# Side-chain replacements in a minibinder against Methanofollis acylphosphatase

The target was an acylphosphatase from Methanofollis: MKTIRVRVTGKVQHVGFRACTRKIATTLGIGGAVRNLQNGTVEIDATGDDAVLEKFLGMIYTCPRVVIRDLEIEDLPLSRYAEFSICRETGQ

The starting design was a 69-residue minibinder: MSAEKLAEILRDIGAAARENKNMNDDDMRFFEEMLQEFLEKVRRGEISPFGIIVKFFLDFLRKWRERKQ

Computed backbone of the complex, before any changes:
Amino acid sequence: MKTIRVRVTGKVQHVGFRACTRKIATTLGIGGAVRNLQNGTVEIDATGDDAVLEKFLGMIYTCPRVVIRDLEIEDLPLSRYAEFSICRETGQ
Amino acid sequence: MSAEKLAEILRDIGAAARENKNMNDDDMRFFEEMLQEFLEKVRRGEISPFGIIVKFFLDFLRKWRERKQ
């Protein structure tokens, strides 16, 4: 089990990507968070086993209307999450 | 991760893509063809560690979009 931070570049804001990401993560049992960044990218923190995290990363490419141009992955110190949430959204 | 487990994961992702990207039966036949070629590379030891699923699926999406033109 590990925690990764993923920075997603492309047509990824204002196209339903955060909601799609949360749905995928919840289905796979991944804890973490997703947020839009000021530079137009999306940042995802996710905790899970390696195989489940790889599936998660493949699945976000399937989100409707989303175009991912680049995906940067960084290992973080392990963090536990009770659920997968969307940050900085009115009404969450 | 074995070639069999990798195939299971990639087929699950492919099923999601079929639904979410409105792929038809011909698109899914192309996906399966690419998957079989990819799995042969895995069995020959030509494919290495974390990120392998992303790389395969990104390549599939690019080629799929090209076939639509």
């Amino acid at each position: 089990m590990k925690t990764i931070r993923v920075r997603v570049t492309g047509k990824v804001q204002h196209v339903g990507f955060r909601a799609c990401t949360r749905k995928i993560a919840t289905t796979l049992g991944i804890g973490g968070a997703v947020r839009n960044l000021q530079n137009g990218t999306v940042e995802i923190d996710a905790t899970g086993d390696d195989a489940v995290l790889e599936k998660f990363l493949g699945m976000i490419y399937t989100c409707p209307r989303v175009v991912i141009r680049d995906l940067e992955i960084e290992d973080l110190p392990l963090s536990r999450y009770a659920e997968f949430s969307i940050c900085r959204e009115t009404g969450q | 991760m074995s070639a069999e487990k990798l195939a299971e994961i990639l087929r699950d992702i492919g099923a999601a893509a079929r639904e979410n990207k409105n792929m038809n039966d011909d698109d899914m036949r192309f996906f399966e063809e690419m998957l079989q070629e990819f799995l042969e590379k895995v069995r020959r030891g030509e494919i290495s560690p974390f990120g392998i699923i992303v790389k395969f699926f990104l390549d599939f999406l690019r080629k799929w979009r090209e076939r639509k033109q």

All structures and outcomes described here were computed, and none was measured in an experiment.

The binder laid its first and third helices against a target helix. From helix 1, Ile13 and Ala16 touched target Met59, Asp12 formed a salt bridge with target Lys55, and Asn20 and Lys21 hydrogen-bonded to the target's backbone. Helix 3 began beside target Glu54 and ran past target Tyr61. This was the first working design, and replacements were carried forward only if they improved the prediction.

Round 1. The replacement p.Gly51Ala added a methyl group to a loop residue whose backbone hydrogen-bonded to target Glu54. As a result, predicted affinity was lost. The variant could not be placed reliably, so its contacts were unknown. The turn into helix 3 may need a backbone shape that glycine adopts more easily.

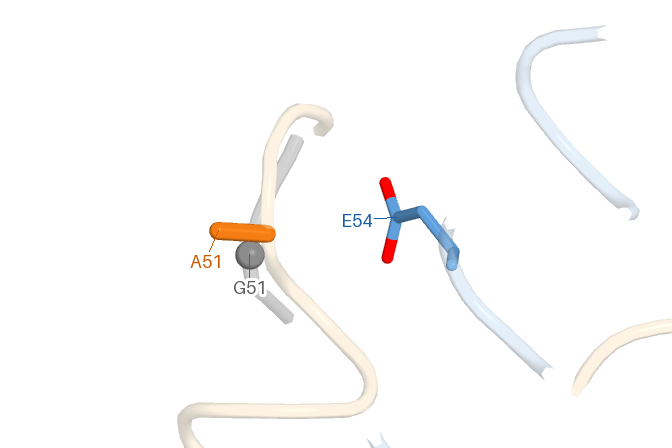
The p.Gly51Ala site, with the old residue in gray, the new one in orange and target Glu54 in blue. In every panel, a dashed line is a polar contact in that particular model; the discussion ignores those that don't recur across predictions.

Round 2. In helix 1, p.Ala16Gln lengthened a side chain lying against target Met59 and Thr62. One would expect this variant to bind about as tightly as the working design. Glutamine touched the same residues, and its amide apparently added nothing useful.

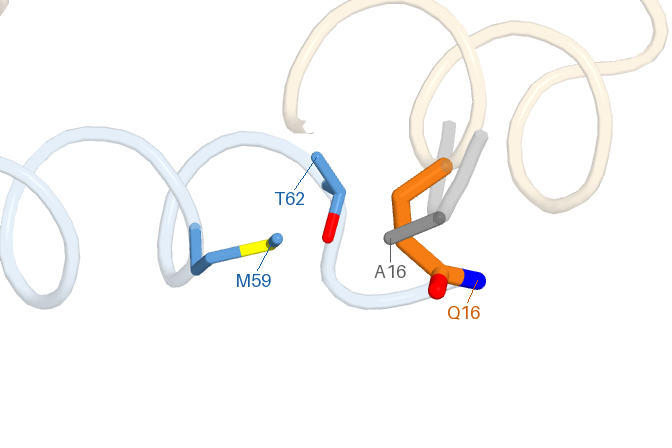
The p.Ala16Gln site beside target Met59 and Thr62.

Round 3. The replacement p.Asn20Ser shortened a helix 1 residue that touched target Thr62 and Pro64 and hydrogen-bonded to the former's backbone. Predicted binding stayed about the same. Serine kept only the hydrogen bond, and binder Lys21 lost its contacts too. The contacts did not explain why this cost so little.

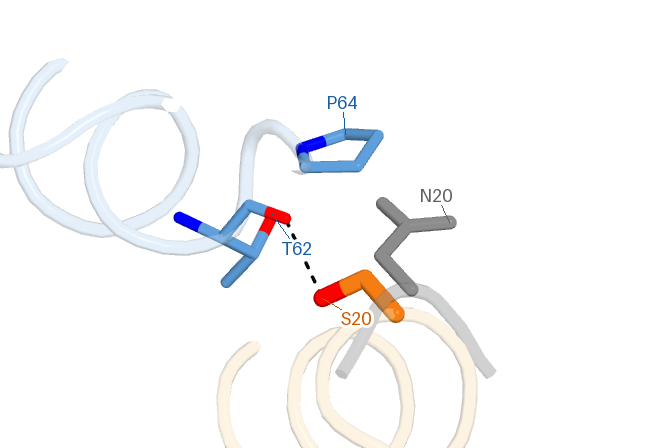
The p.Asn20Ser site beside target Thr62 and Pro64.

Round 4. In helix 3, p.Phe57Met exchanged a ring resting on target Tyr61 and Thr62 for a flexible chain. The prediction was a large improvement, and this became the working design. Met57 touched only target Tyr61. Elsewhere, binder Val54 reached target Leu71 and binder Met1 reached target Glu54, while binder Ile13 left target Lys55. The slimmer side chain probably let the helices settle more comfortably.

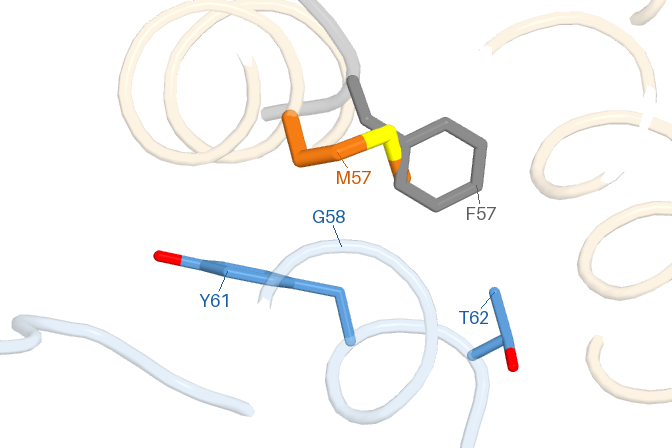
The p.Phe57Met site with target Gly58, Tyr61 and Thr62.

Round 5. The pair p.Leu58Ser/p.Leu61Met altered two helix 3 leucines: the first grazed target Tyr61, Ile68 and Arg69, and the second leaned on that tyrosine. Predicted affinity was gained, and both replacements joined Met57 in the working design. Both new side chains touched target Tyr61. They may have fitted around its ring better than two branched leucines, though neither could be credited alone.

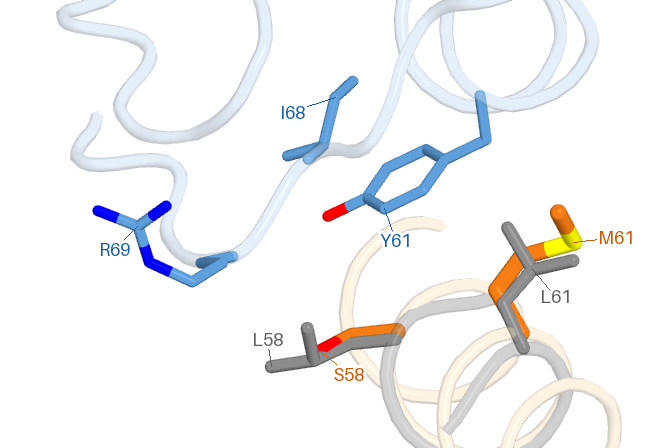
The p.Leu58Ser/p.Leu61Met sites with target Tyr61, Ile68 and Arg69.

Round 6. In p.Ile13Leu/p.Val54Ile, the old isoleucine had touched target Gly58 and Met59, and the helix 3 valine had touched target Leu57, Tyr61 and Leu71. One would expect this variant to bind far more weakly. Leu13 kept the same partners, Ile54 traded target Leu71 for Glu54, and binder Met61 gained target Thr62. Binder Met1 lost its contacts, and binder Ala16 left target Met59. The altered shapes may have shifted the binder, but either replacement could have been responsible.

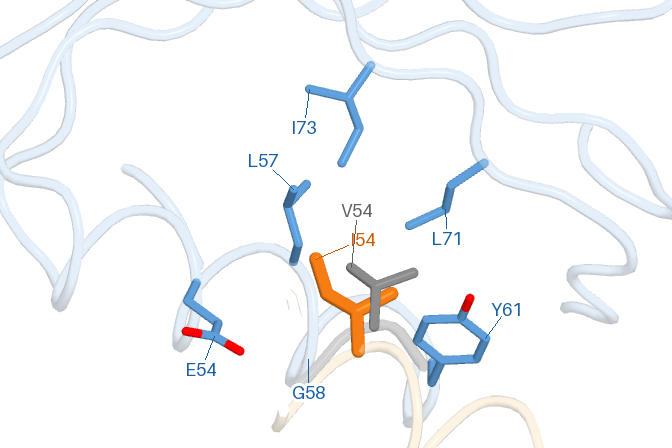
The p.Val54Ile site with target Glu54, Leu57, Tyr61 and Leu71.

Round 7. At the binder's N-terminus, p.Met1Tyr changed a residue lying against target Ala51 and Glu54. The variant was predicted to bind worse. Tyrosine met the same residues, so contacts alone gave no explanation, although a rigid ring may fit there less well.

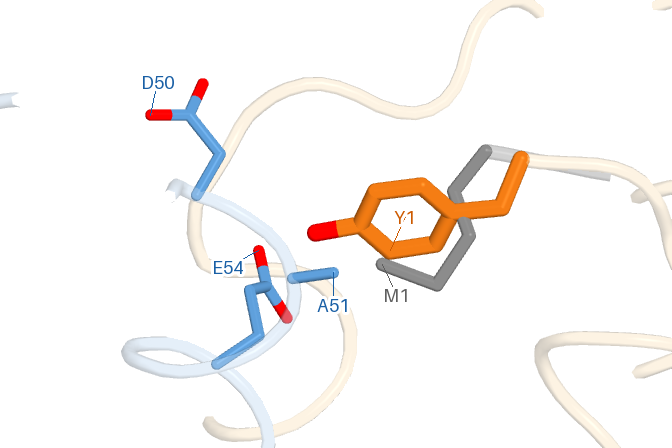
The p.Met1Tyr site with target Asp50, Ala51 and Glu54.

Round 8. Next came p.Lys21Val/p.Ile52Tyr. The lysine had touched target Thr62 and hydrogen-bonded to the backbone of target Cys63 and Val66, while the isoleucine's backbone, opening helix 3, bonded to target Glu54. In sum, this was a predicted setback. Tyr52 kept its bond, but Val21 retained only the target Thr62 contact. Binder Asn20 also lost its hydrogen bond. Valine's inability to bond to the target loop was a plausible cause, though the tyrosine may have contributed.

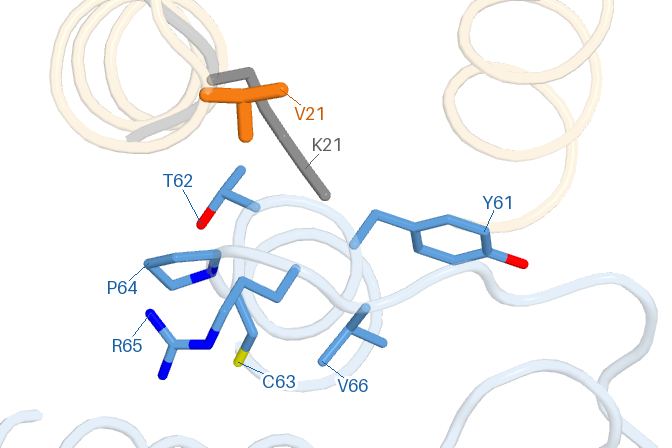
The p.Lys21Val site with target Thr62, Cys63 and Val66.

Round 9. The replacement p.Val54Met lengthened the side chain facing target Leu57, Tyr61 and Leu71. Modelled affinity was neither gained nor lost. Methionine exchanged target Leu57 for Ile73, and binder Met57 reached target Gly58, suggesting an even trade of hydrophobic contacts.

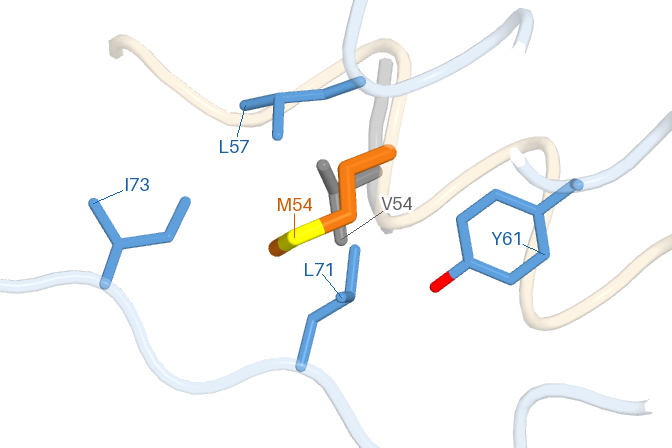
The p.Val54Met site with target Leu57, Tyr61, Leu71 and Ile73.

Round 10. The pair p.Ile13Val/p.Arg62Glu trimmed the residue over target Gly58 and Met59 and reversed a helix 3 charge that had no lasting target partner. One would expect about equally tight binding. Val13 kept both contacts and Glu62 stayed free, so the lost methyl group and positive charge seemed dispensable.

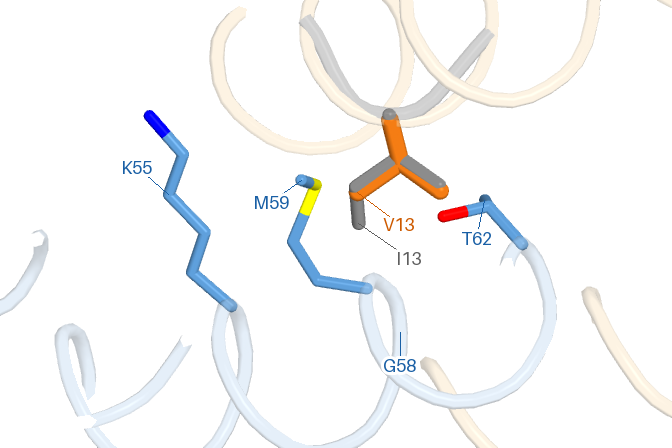
The p.Ile13Val site with target Lys55, Gly58, Met59 and Thr62.

Round 11. Late in helix 3, p.Arg65Glu reversed the charge of a residue touching target Val67. Computed binding was much the same. Glutamate found no stable partner, which suggested that this peripheral contact mattered little.

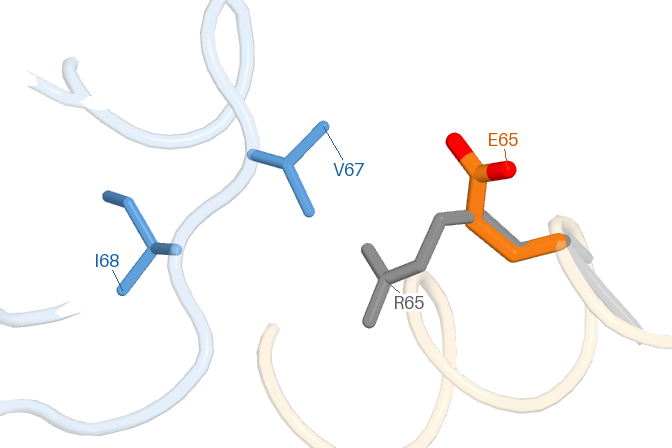
The p.Arg65Glu site near target Val67 and Ile68.

Round 12. The replacement p.Ile53Val shortened a helix 3 residue that touched target Glu54 and bonded to it through the backbone. The prediction amounted to a neutral change. Valine preserved both interactions, although binder Met1 left target Ala51. The backbone bond presumably did not depend on the extra methyl group.

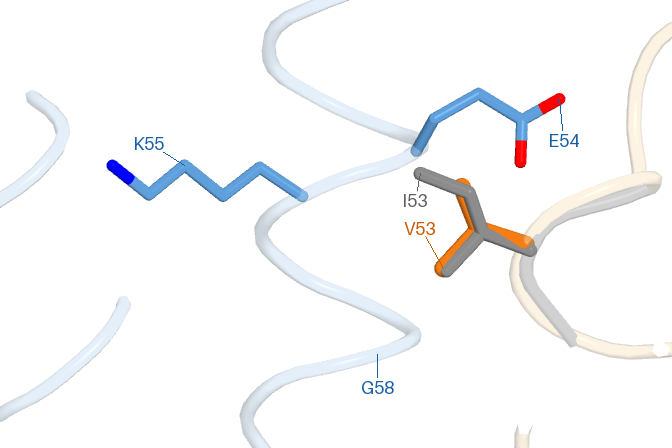
The p.Ile53Val site with target Glu54, Lys55 and Gly58.

Round 13. In p.Met1Trp/p.Phe50Tyr, the methionine had touched target Ala51 and Glu54, and the loop phenylalanine had nestled among target Lys2, Ile4, Asp50, Leu53, Glu54, Leu57 and Ile73. Predicted affinity fell as a result. Trp1 kept the same partners, but Tyr50 only brushed target Glu54. Its hydroxyl may have suited that largely hydrophobic pocket poorly, yet round 7 suggested that a ring at binder position 1 could itself explain the loss.

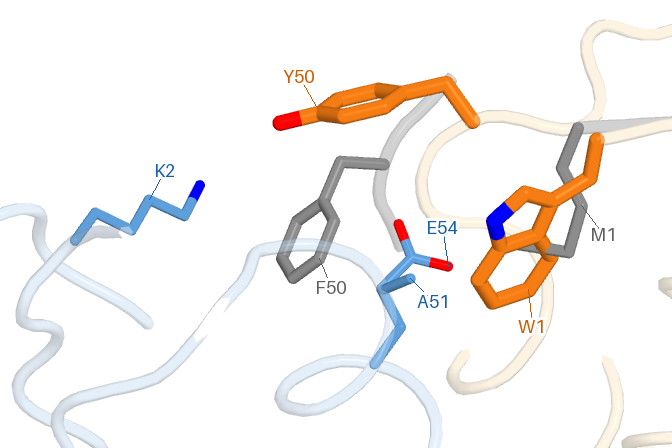
The p.Met1Trp/p.Phe50Tyr sites with target Lys2, Ala51 and Glu54, the old binder overlaid on the new pose.

Round 14. The replacement p.Phe50Gln put a polar amide in place of the ring filling that pocket. One would expect this variant to bind about as tightly as the working design. Yet Gln50 merely skimmed target Glu54, which also lost its contacts with binder Met1 and Ile52, while binder Met57 gained target Gly58. These changes did not account for the tolerance.

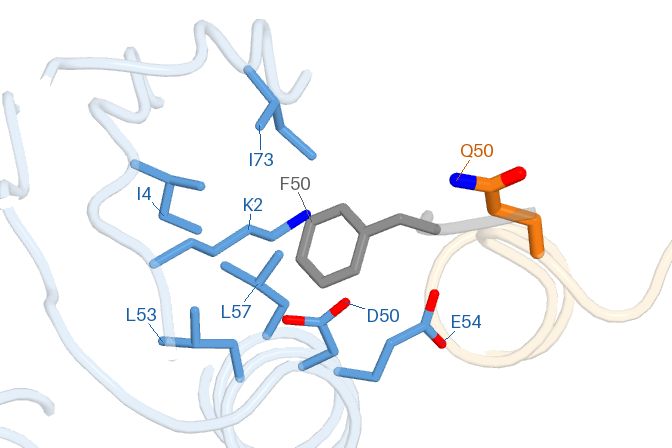
The p.Phe50Gln site with target Ile4, Leu53, Glu54, Leu57 and Ile73.

Round 15. The pair p.Lys21Arg/p.Met57Arg replaced the lysine bonded to the target loop and the methionine against target Tyr61. This variant was predicted to bind far worse, and no dependable placement emerged. Burying a charge at binder position 57 was a likely cost, but the two arginines were not tried separately.

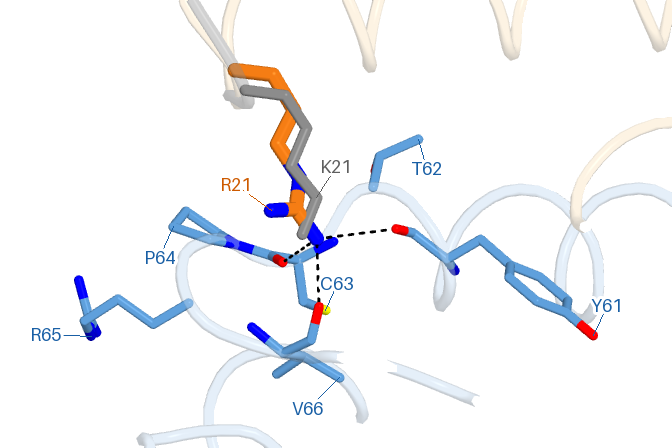
The p.Lys21Arg site with target Thr62, Cys63 and Val66.

Round 16. In p.Val54Met/p.Met57Trp, both old residues had touched target Tyr61, and the valine also met target Leu57 and Leu71. The result was a large predicted setback. Met54 kept those partners, and Trp57 lay against target Gly58 and Tyr61. Because p.Val54Met alone had been neutral, tryptophan was the likely cause, perhaps crowding the target helix as phenylalanine seemed to have done.

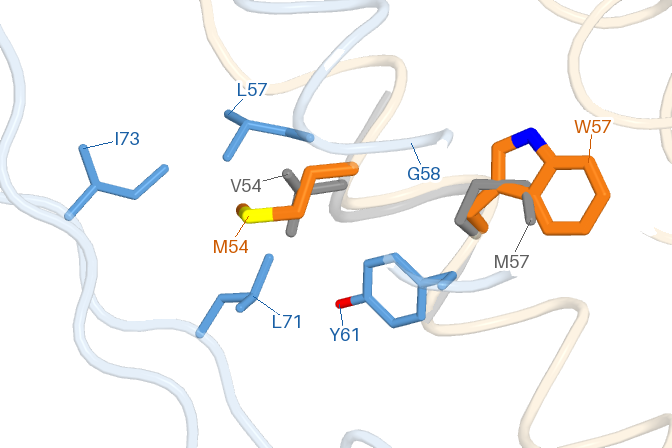
The p.Val54Met/p.Met57Trp sites with target Leu57, Gly58, Tyr61 and Leu71.

The best design overall came from round 5 and carried p.Phe57Met/p.Leu58Ser/p.Leu61Met. It was predicted to bind far better than the start.

Its sequence was: MSAEKLAEILRDIGAAARENKNMNDDDMRFFEEMLQEFLEKVRRGEISPFGIIVKFMSDFMRKWRERKQ

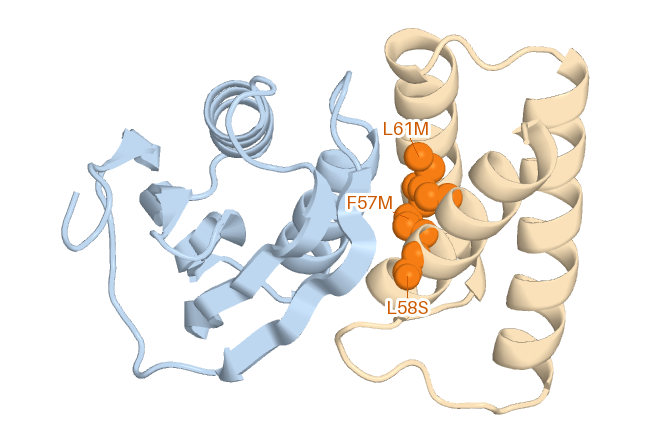
The whole final complex, with the target in pale blue, the binder in pale orange and side chains that differ from the start as orange spheres.

Against this target, the predictions favored flexible or small side chains around target Tyr61: above all methionine at binder position 57, then serine at 58 together with methionine at 61. They also favored keeping binder Gly51 where the backbone met target Glu54, methionine at the N-terminus and, less certainly, binder Lys21 beside the target loop. Among the binder's hydrophobic positions, 13 and 53 accepted isoleucine or valine, and 54 accepted valine or methionine. Binder Phe50 made broad contact but could give way to glutamine, and binder positions 16, 20, 62 and 65 tolerated the replacements tried.

The predictions disfavored aromatic rings at binder positions 1 and 57 and alanine at 51. They also disfavored p.Ile13Leu/p.Val54Ile, p.Lys21Val/p.Ile52Tyr and p.Lys21Arg/p.Met57Arg, each judged only as a pair.